The target was a helix-hairpin-helix domain-containing protein from Bacillaceae.

Target sequence: MSSNPKLPLTQNEKTKLRKAKVKISEVHTLSTEQLAQMLNIPDERARTVKGLAEFQTVPSIGYKLAEKLVCRLNIYTLKEIKDKNGADLFDDLEQHLGVWTDGCVLFSP

Starting binder sequence: MTDEEFKIALSAGEAFGENPDRVHRVYLKSNGISKRMQRRIIRRVKRLAPGDYDRQFELVKKYARENQ

Predicted complex (target, then binder):
């Protein structure tokens, strides 16, 4: 029943969700702007967290695969991916291999 | 698990070289297919369309409908 996504949230960020009465399973329903304001985080981090949450709404997609989609492919929504097959995504991955230095390094110092 | 979600999960896993068996099982389970039938369907689609996940997607959907 519970399909709580795994999200790389700090303790402070989790506390802010609790105070706003937002369940971790509901994070995907918030806009990037709402999440950024609620957690007091940059839009880029909010987009990453929201994307991780959204992909994990799909059964069989866990944190590891969601992280690859968001961080390696820079894909953040189900809408972005719904019409692509694996070959399309693999081609996209090849184009992104040179940009691994984007800001999607979770828990990086 | 909707057919759209099934396609997304299968395509994403293929791009990163992941084994599709779990995605197939989750889809079949969500459509009420018994564990025994899940194994039979998965074995058959892998035999009929080895490495062809687009075709496996269509075959799994077909067999799910036939065995509901």

All structures and effects on binding described here were estimates from a structure prediction model, and none was measured.

The first mutant combined E5Q and V23A, and predicted binding was essentially unchanged. In the binder's first helix, Q5 rested against target V58 just as E5 had, suggesting that this contact did not need a charge. In the second helix, A23 grazed target S60 much like the larger valine. The starting design remained the parent sequence.

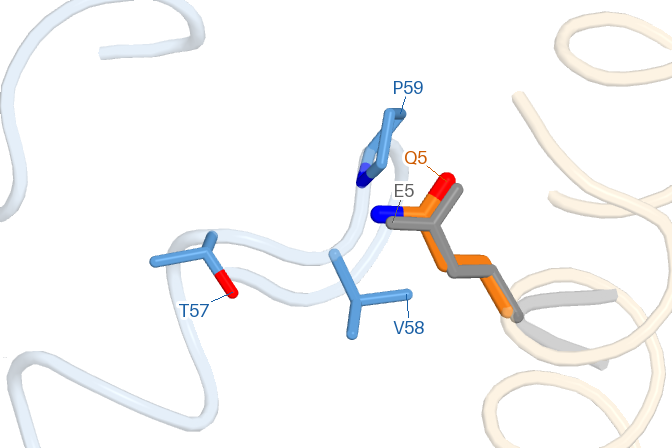
E5Q beside target T57, V58 and P59, with the old side chain in gray, the new one in orange and target residues in blue. The close-ups each come from a single predicted structure, whose polar contacts are dashed; a bond that most other predictions lack is treated as absent in the text.

With I8L, A9L and V26Y, the binder was predicted to bind far more weakly. In the parent sequence, I8 lay against target L78, I81 and K82, A9 against I61, and the second helix's V26 against P59 and S60. The model could not place the mutant reliably. Added bulk at 9 or 26, or altered branching at 8, may have spoiled a close fit.

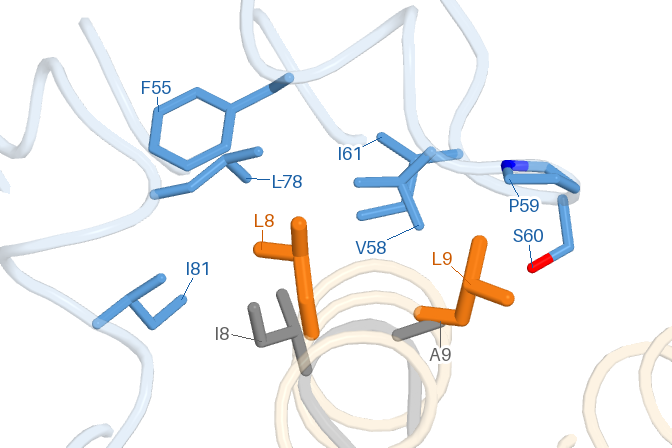
I8L and A9L overlaid on the parent's pose, near target I61, L78 and I81.

E5Y with F16Y made a much poorer predicted binder, with no dependable docking position. F16, late in the first helix, had nestled among target L65, K68, R72, L73 and L93. Leucines and the carbon stems of lysine and arginine suit a nonpolar ring, and a tyrosine hydroxyl might have lacked room or a partner there. The new ring at position 5, beside target V58, could also have interfered.

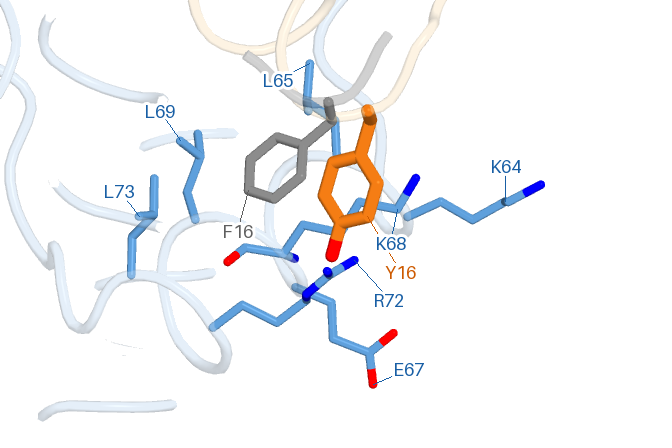
F16Y overlaid on the parent's pose, near target L65, K68, R72 and L73.

Pairing E5Q with N31Q gave stronger predicted binding, and this mutant became the parent sequence. Q5 kept the contact with target V58, while position 31, in the second helix, had no consistent contact before or after. The contacts did not explain the gain. Glutamine generally suits a helix better than asparagine does, but N31Q was not tried alone.

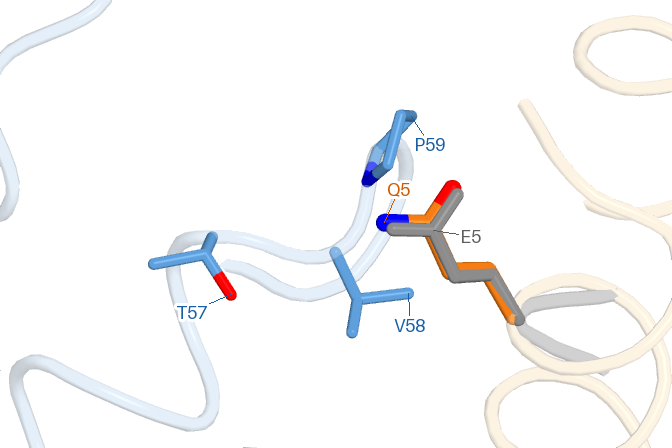
E5Q beside target T57, V58 and P59.

The mutant carrying A12G and F16H ranked far lower, and its position on the target was uncertain. The methyl group of A12 had touched target L65 and L69. Glycine removed that group and tends to loosen helices, while histidine put a smaller, polar ring in place of F16. Either swap could have weakened the helix's nonpolar face.

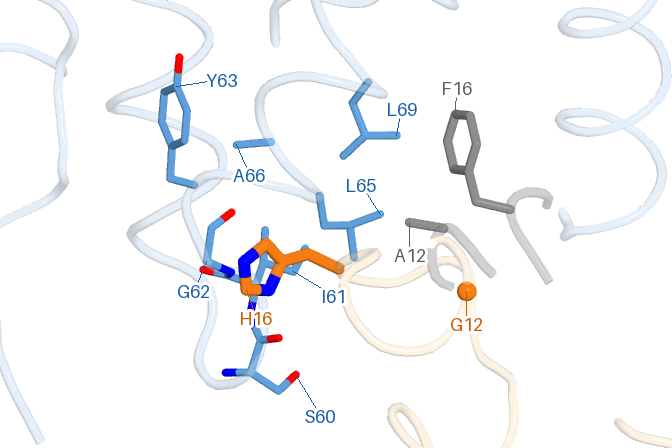
A12G and F16H overlaid on the parent's pose, near target L65 and L69.

Predicted binding was also much weaker with M1H and K7E. M1, at the binder's tip, had leaned on target P59, and K7 in the first helix had brushed target K82, K84 and N85. No reliable complex emerged. Histidine may have covered the proline less well than flexible methionine, but simple electrostatics did not explain the loss, since glutamate might have been expected to suit the nearby lysines.

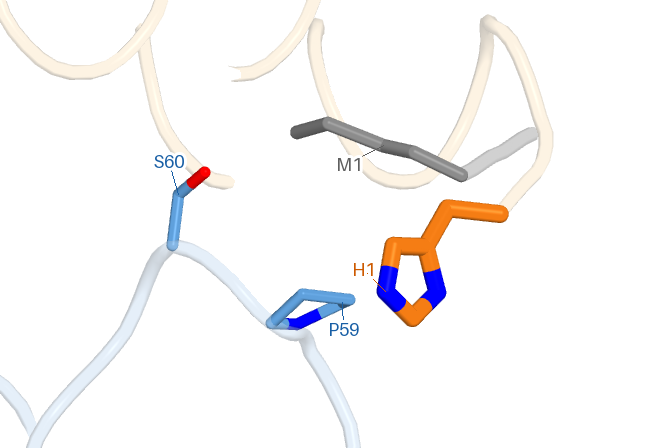
M1H beside target P59 and S60.

G13W, A15E and E18M together were expected to make a far weaker binder, one the model could not settle on the target. G13 had only skimmed target L65, A15 had rested on L89, and E18, in the loop after the first helix, had formed a salt bridge with K68. The swaps introduced a bulky ring, put a charge where alanine had met a leucine, and removed the bridge's acid. Each was a plausible liability.

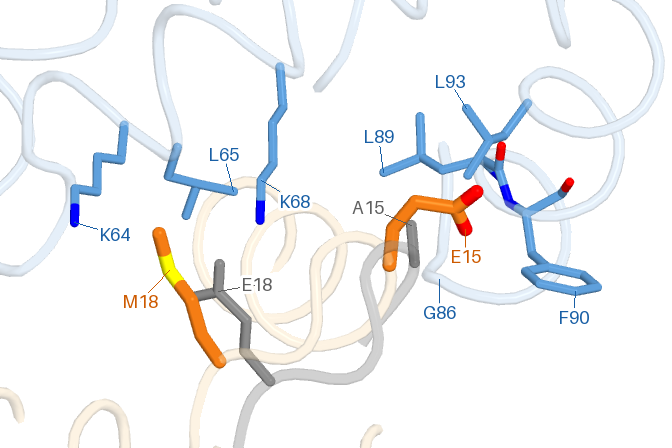
A15E and E18M overlaid on the parent's pose, near target K68 and L89.

The swaps I8R and D54G ranked far below the parent sequence and left the binding mode unresolved. Arginine brought a positive charge to a position that had faced target L78, I81 and K82, probably a poor match for both the nonpolar pair and the lysine. Glycine removed the side chain of D54, in the fourth helix, which had hydrogen-bonded to target N85.

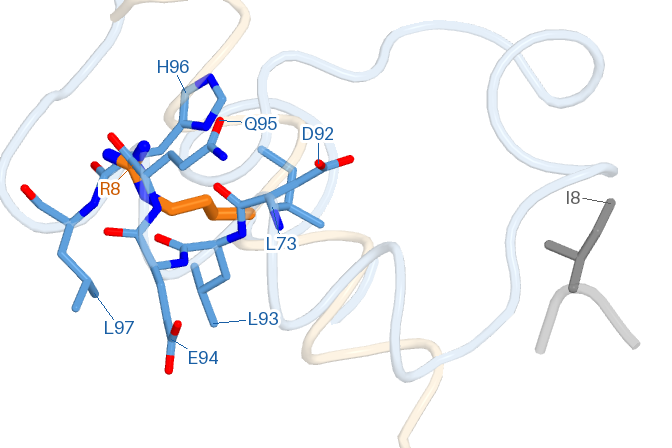
I8R overlaid on the parent's pose, with target L73, D92 and L93 among the residues drawn.

A mutant with F16H and E18Q was predicted to bind much more weakly, again without a trustworthy placement. Both original residues had engaged target K68, F16 through packing and E18 through charge. Glutamine preserved the glutamate's shape but could not form a salt bridge, and histidine was presumably less suited to the surrounding leucines.

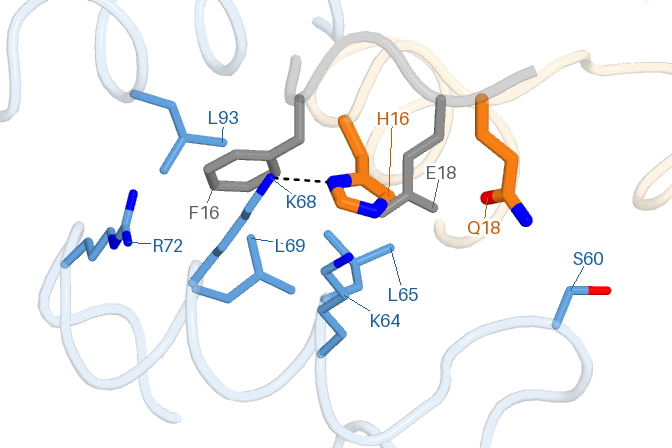
F16H and E18Q near target L65, K68, R72 and L93.

I8M with F16Y yielded a far poorer predicted binder that could not be docked with any certainty. Both swaps were chemically modest, yet they altered the residues lying against target L78 and I81 at one end of the nonpolar surface and L73 and L93 at the other. The result suggested that at least one of these sites required more than a roughly similar side chain.

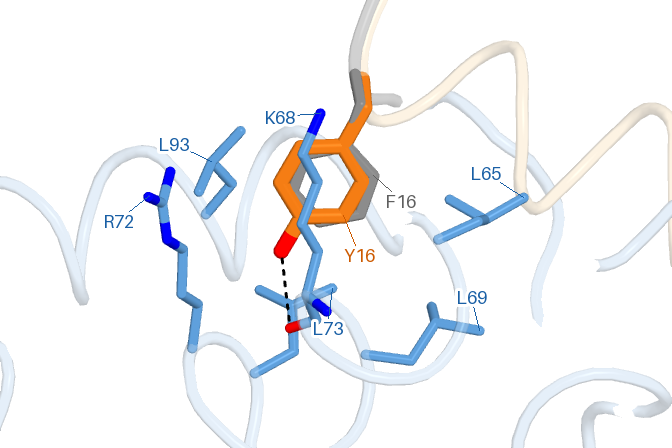
F16Y among target L65, K68, L69, R72, L73 and L93.

With K7R, G13R and R55L, the binder was predicted to bind more tightly, and all three swaps entered the parent sequence. R13 reached from the first helix to hydrogen-bond with the backbone of target S60, whereas glycine had only skimmed L65. R7 stayed in light contact with target K82, K84 and N85, and position 55, in the fourth helix, made no lasting contact as either residue. The new bond and the replacement of a helical glycine were plausible reasons for the gain, though no swap was isolated.

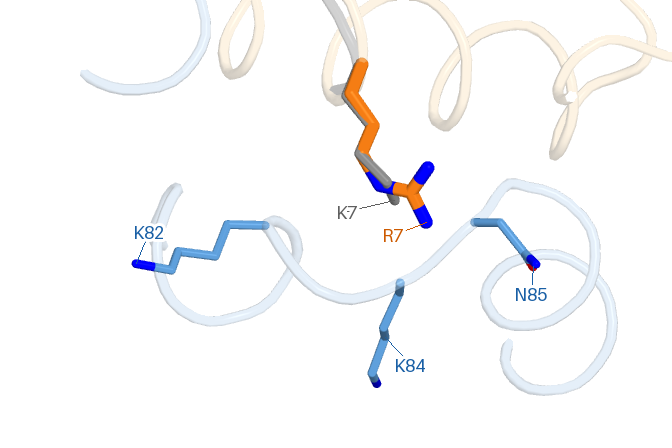
K7R beside target K82, K84 and N85.

Introducing R7Q, A12M and V23N made predicted binding far weaker and the complex ill-defined. R7 and V23 had touched the target only lightly, whereas A12 had sat directly against target L65 and L69. Methionine may have been too long for that space. Alongside the earlier glycine mutant, this hinted at a need for a small side chain, although other swaps clouded both comparisons.

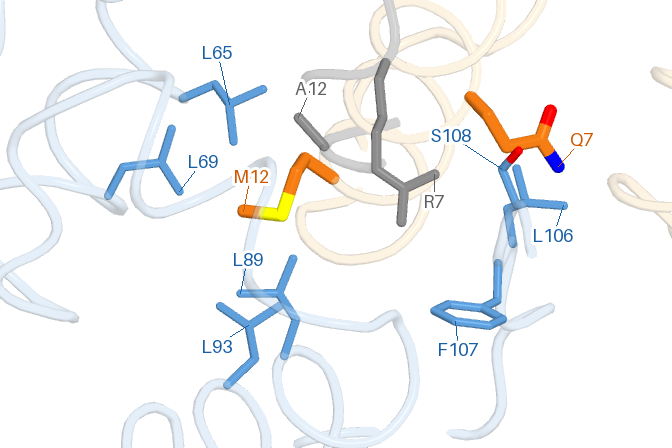
A12M and R7Q, with target L65, L69, L89 and L93 among the residues drawn.

The mutant with R13M and N19S ranked lower. M13 lay against target L65 but could not keep arginine's hydrogen bond to the S60 backbone. Loop position 19 stayed clear of steady contact as either asparagine or serine. The likeliest reading was that nonpolar contact at 13 did not make up for the lost bond.

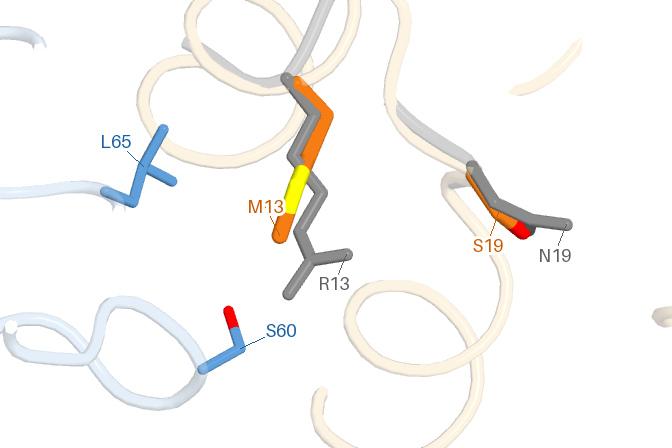
R13M and N19S, shown with target S60 and L65.

A15L and E18K produced a much poorer predicted binder. L15 reached target L73 as well as L89, but K18 set a positive charge beside target K68 where there had been a salt bridge. Farther along the helix, Q5 lost target V58, I8 lost I81, and S11 lost its hydrogen bond to the K84 backbone. Repulsion, the larger leucine or both may have shifted the helix.

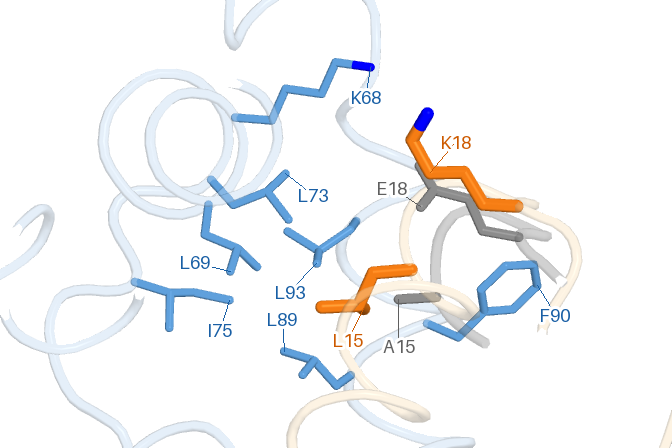
A15L and E18K near target K68, L73 and L89.

The combination of R13F, E14P and R22E was expected to bind far more weakly, and the model found no convincing arrangement for it. Phenylalanine could not reproduce R13's bond to target S60. E14 had touched target G86 and hydrogen-bonded to its backbone, and proline there probably also distorted the first helix. R22, in the second helix, had only grazed target S60.

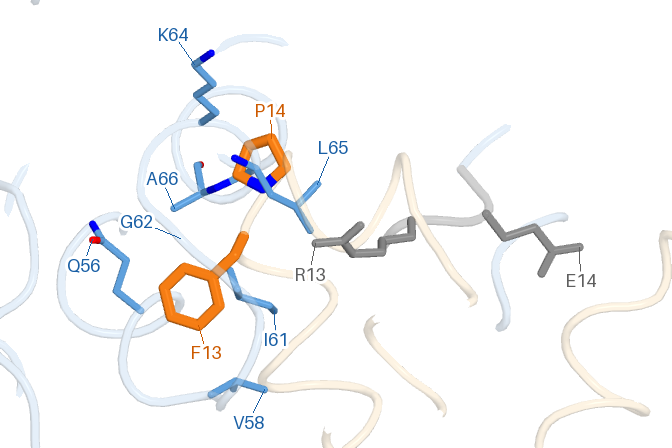
R13F and E14P overlaid on the parent's pose, near target I61, K64 and L65.

A15E, F16Y and D54V ranked far lower, with the binder's location in doubt. D54 made only slight contact with target N85 in this parent sequence. The other swaps added polar groups to neighboring residues that had faced target leucines, L89 for A15 and L65, L69, L73 and L93 for F16. The cost of burying such groups was a reasonable explanation.

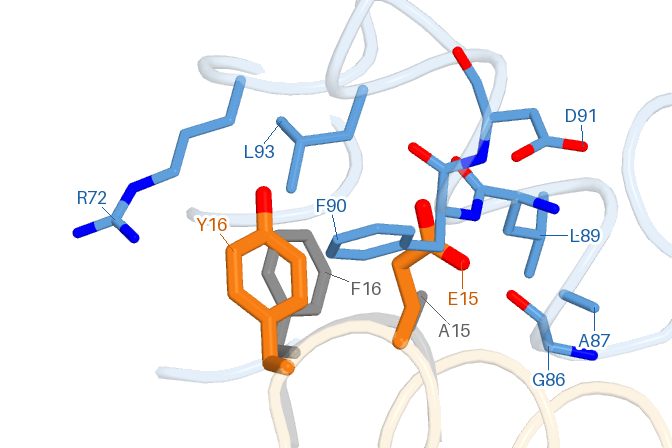
A15E and F16Y overlaid on the parent's pose, near target R72, L89 and L93.

Predicted binding was far weaker for I8D, A12M and E18M, and no well-defined complex formed in the model. Aspartate offered a short, charged side chain where isoleucine had met target L78 and I81. M12 risked crowding target L65 and L69, and M18 had no charge to pair with K68. Their separate effects could not be told apart.

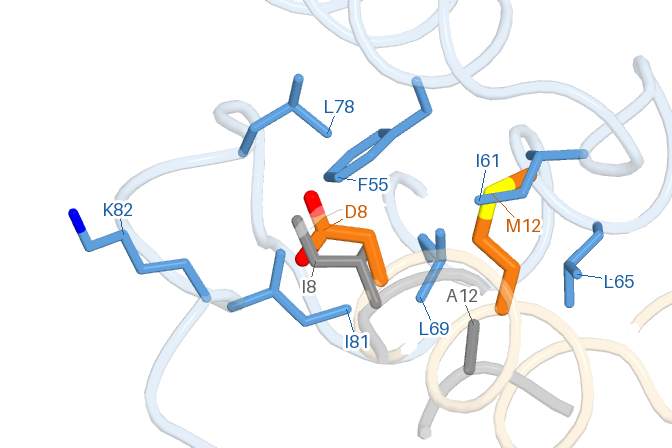
I8D and A12M overlaid on the parent's pose, near target L65, L69, L78 and I81.

The mutant bearing A9T, F16L and E18I was likewise a much poorer predicted binder with an uncertain placement. Threonine put a branched, polar group where A9 had met target I61, and isoleucine gave up the salt bridge to K68. L16 remained nonpolar but may have covered the target's leucine patch less fully than the flat phenyl ring.

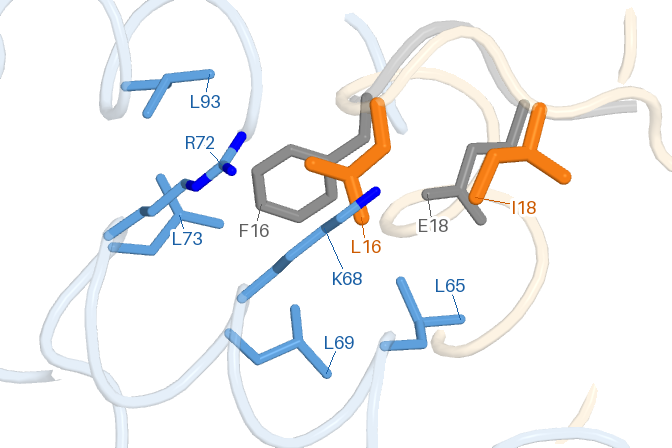
F16L and E18I near target L65, K68, L69 and L93.

N19S with V23A was predicted to bind more tightly, and both swaps were kept. S19 still made no regular contact, and A23 only brushed target S60. Elsewhere, R7 gained hydrogen bonds to the backbone of target K82 and K84, and R13 settled against L65, while E14 lost its bond to G86. Smaller side chains may have let the binder seat itself differently. Each swap had appeared earlier in a mutant that did not improve, so neither could take the credit alone.

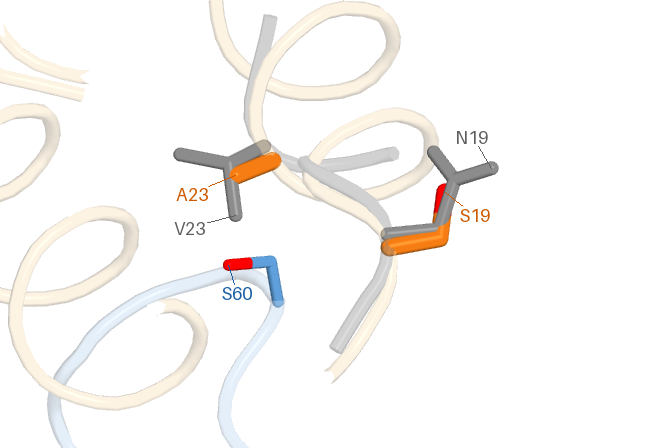
N19S and V23A, shown with target S60.

This mutant was the best design overall and ranked far above the start, with a confidently modelled interface. It carried E5Q, K7R, G13R, N19S, V23A, N31Q and R55L.

Final binder sequence: MTDEQFRIALSAREAFGESPDRAHRVYLKSQGISKRMQRRIIRRVKRLAPGDYDLQFELVKKYARENQ

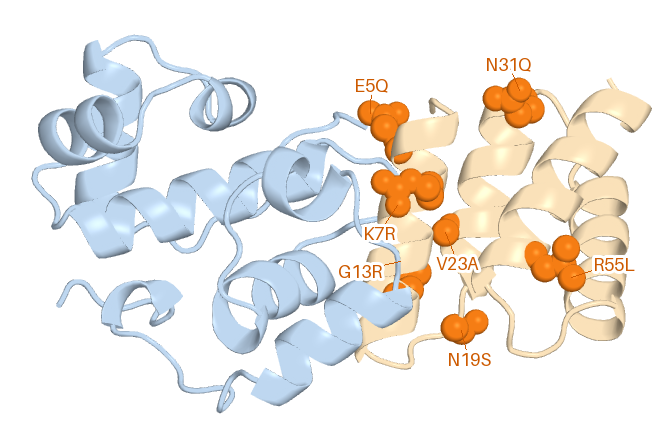
The final complex, with the target in pale blue, the binder in pale orange and side chains that differ from the start as orange spheres.

Against this target, the predictions favored a first helix with a closely fitted nonpolar face: isoleucine at binder position 8 against target I81, small alanines at 9, 12 and 15 against I61, L65, L69 and L89, and phenylalanine at 16 in the leucine patch bordered by K68 and R72. Binder M1, Q5 and V26 covered the target loop from V58 to S60. Around that face, the favored design placed acids at 4 and 18 to pair with target K82 and K68, and hydrogen-bond donors toward the target backbone, with R7 reaching K82 and K84, S11 reaching K84, and R13 reaching S60.

The predictions argued against charge at 8 or 15, resizing the alanines, replacing F16, removing or reversing the charge at 18, and putting proline in the first helix. Because every mutant carried more than one swap, these preferences were inferred from combinations. The predicted gains all came with the nonpolar face left intact and the changes made at its edges or away from the interface.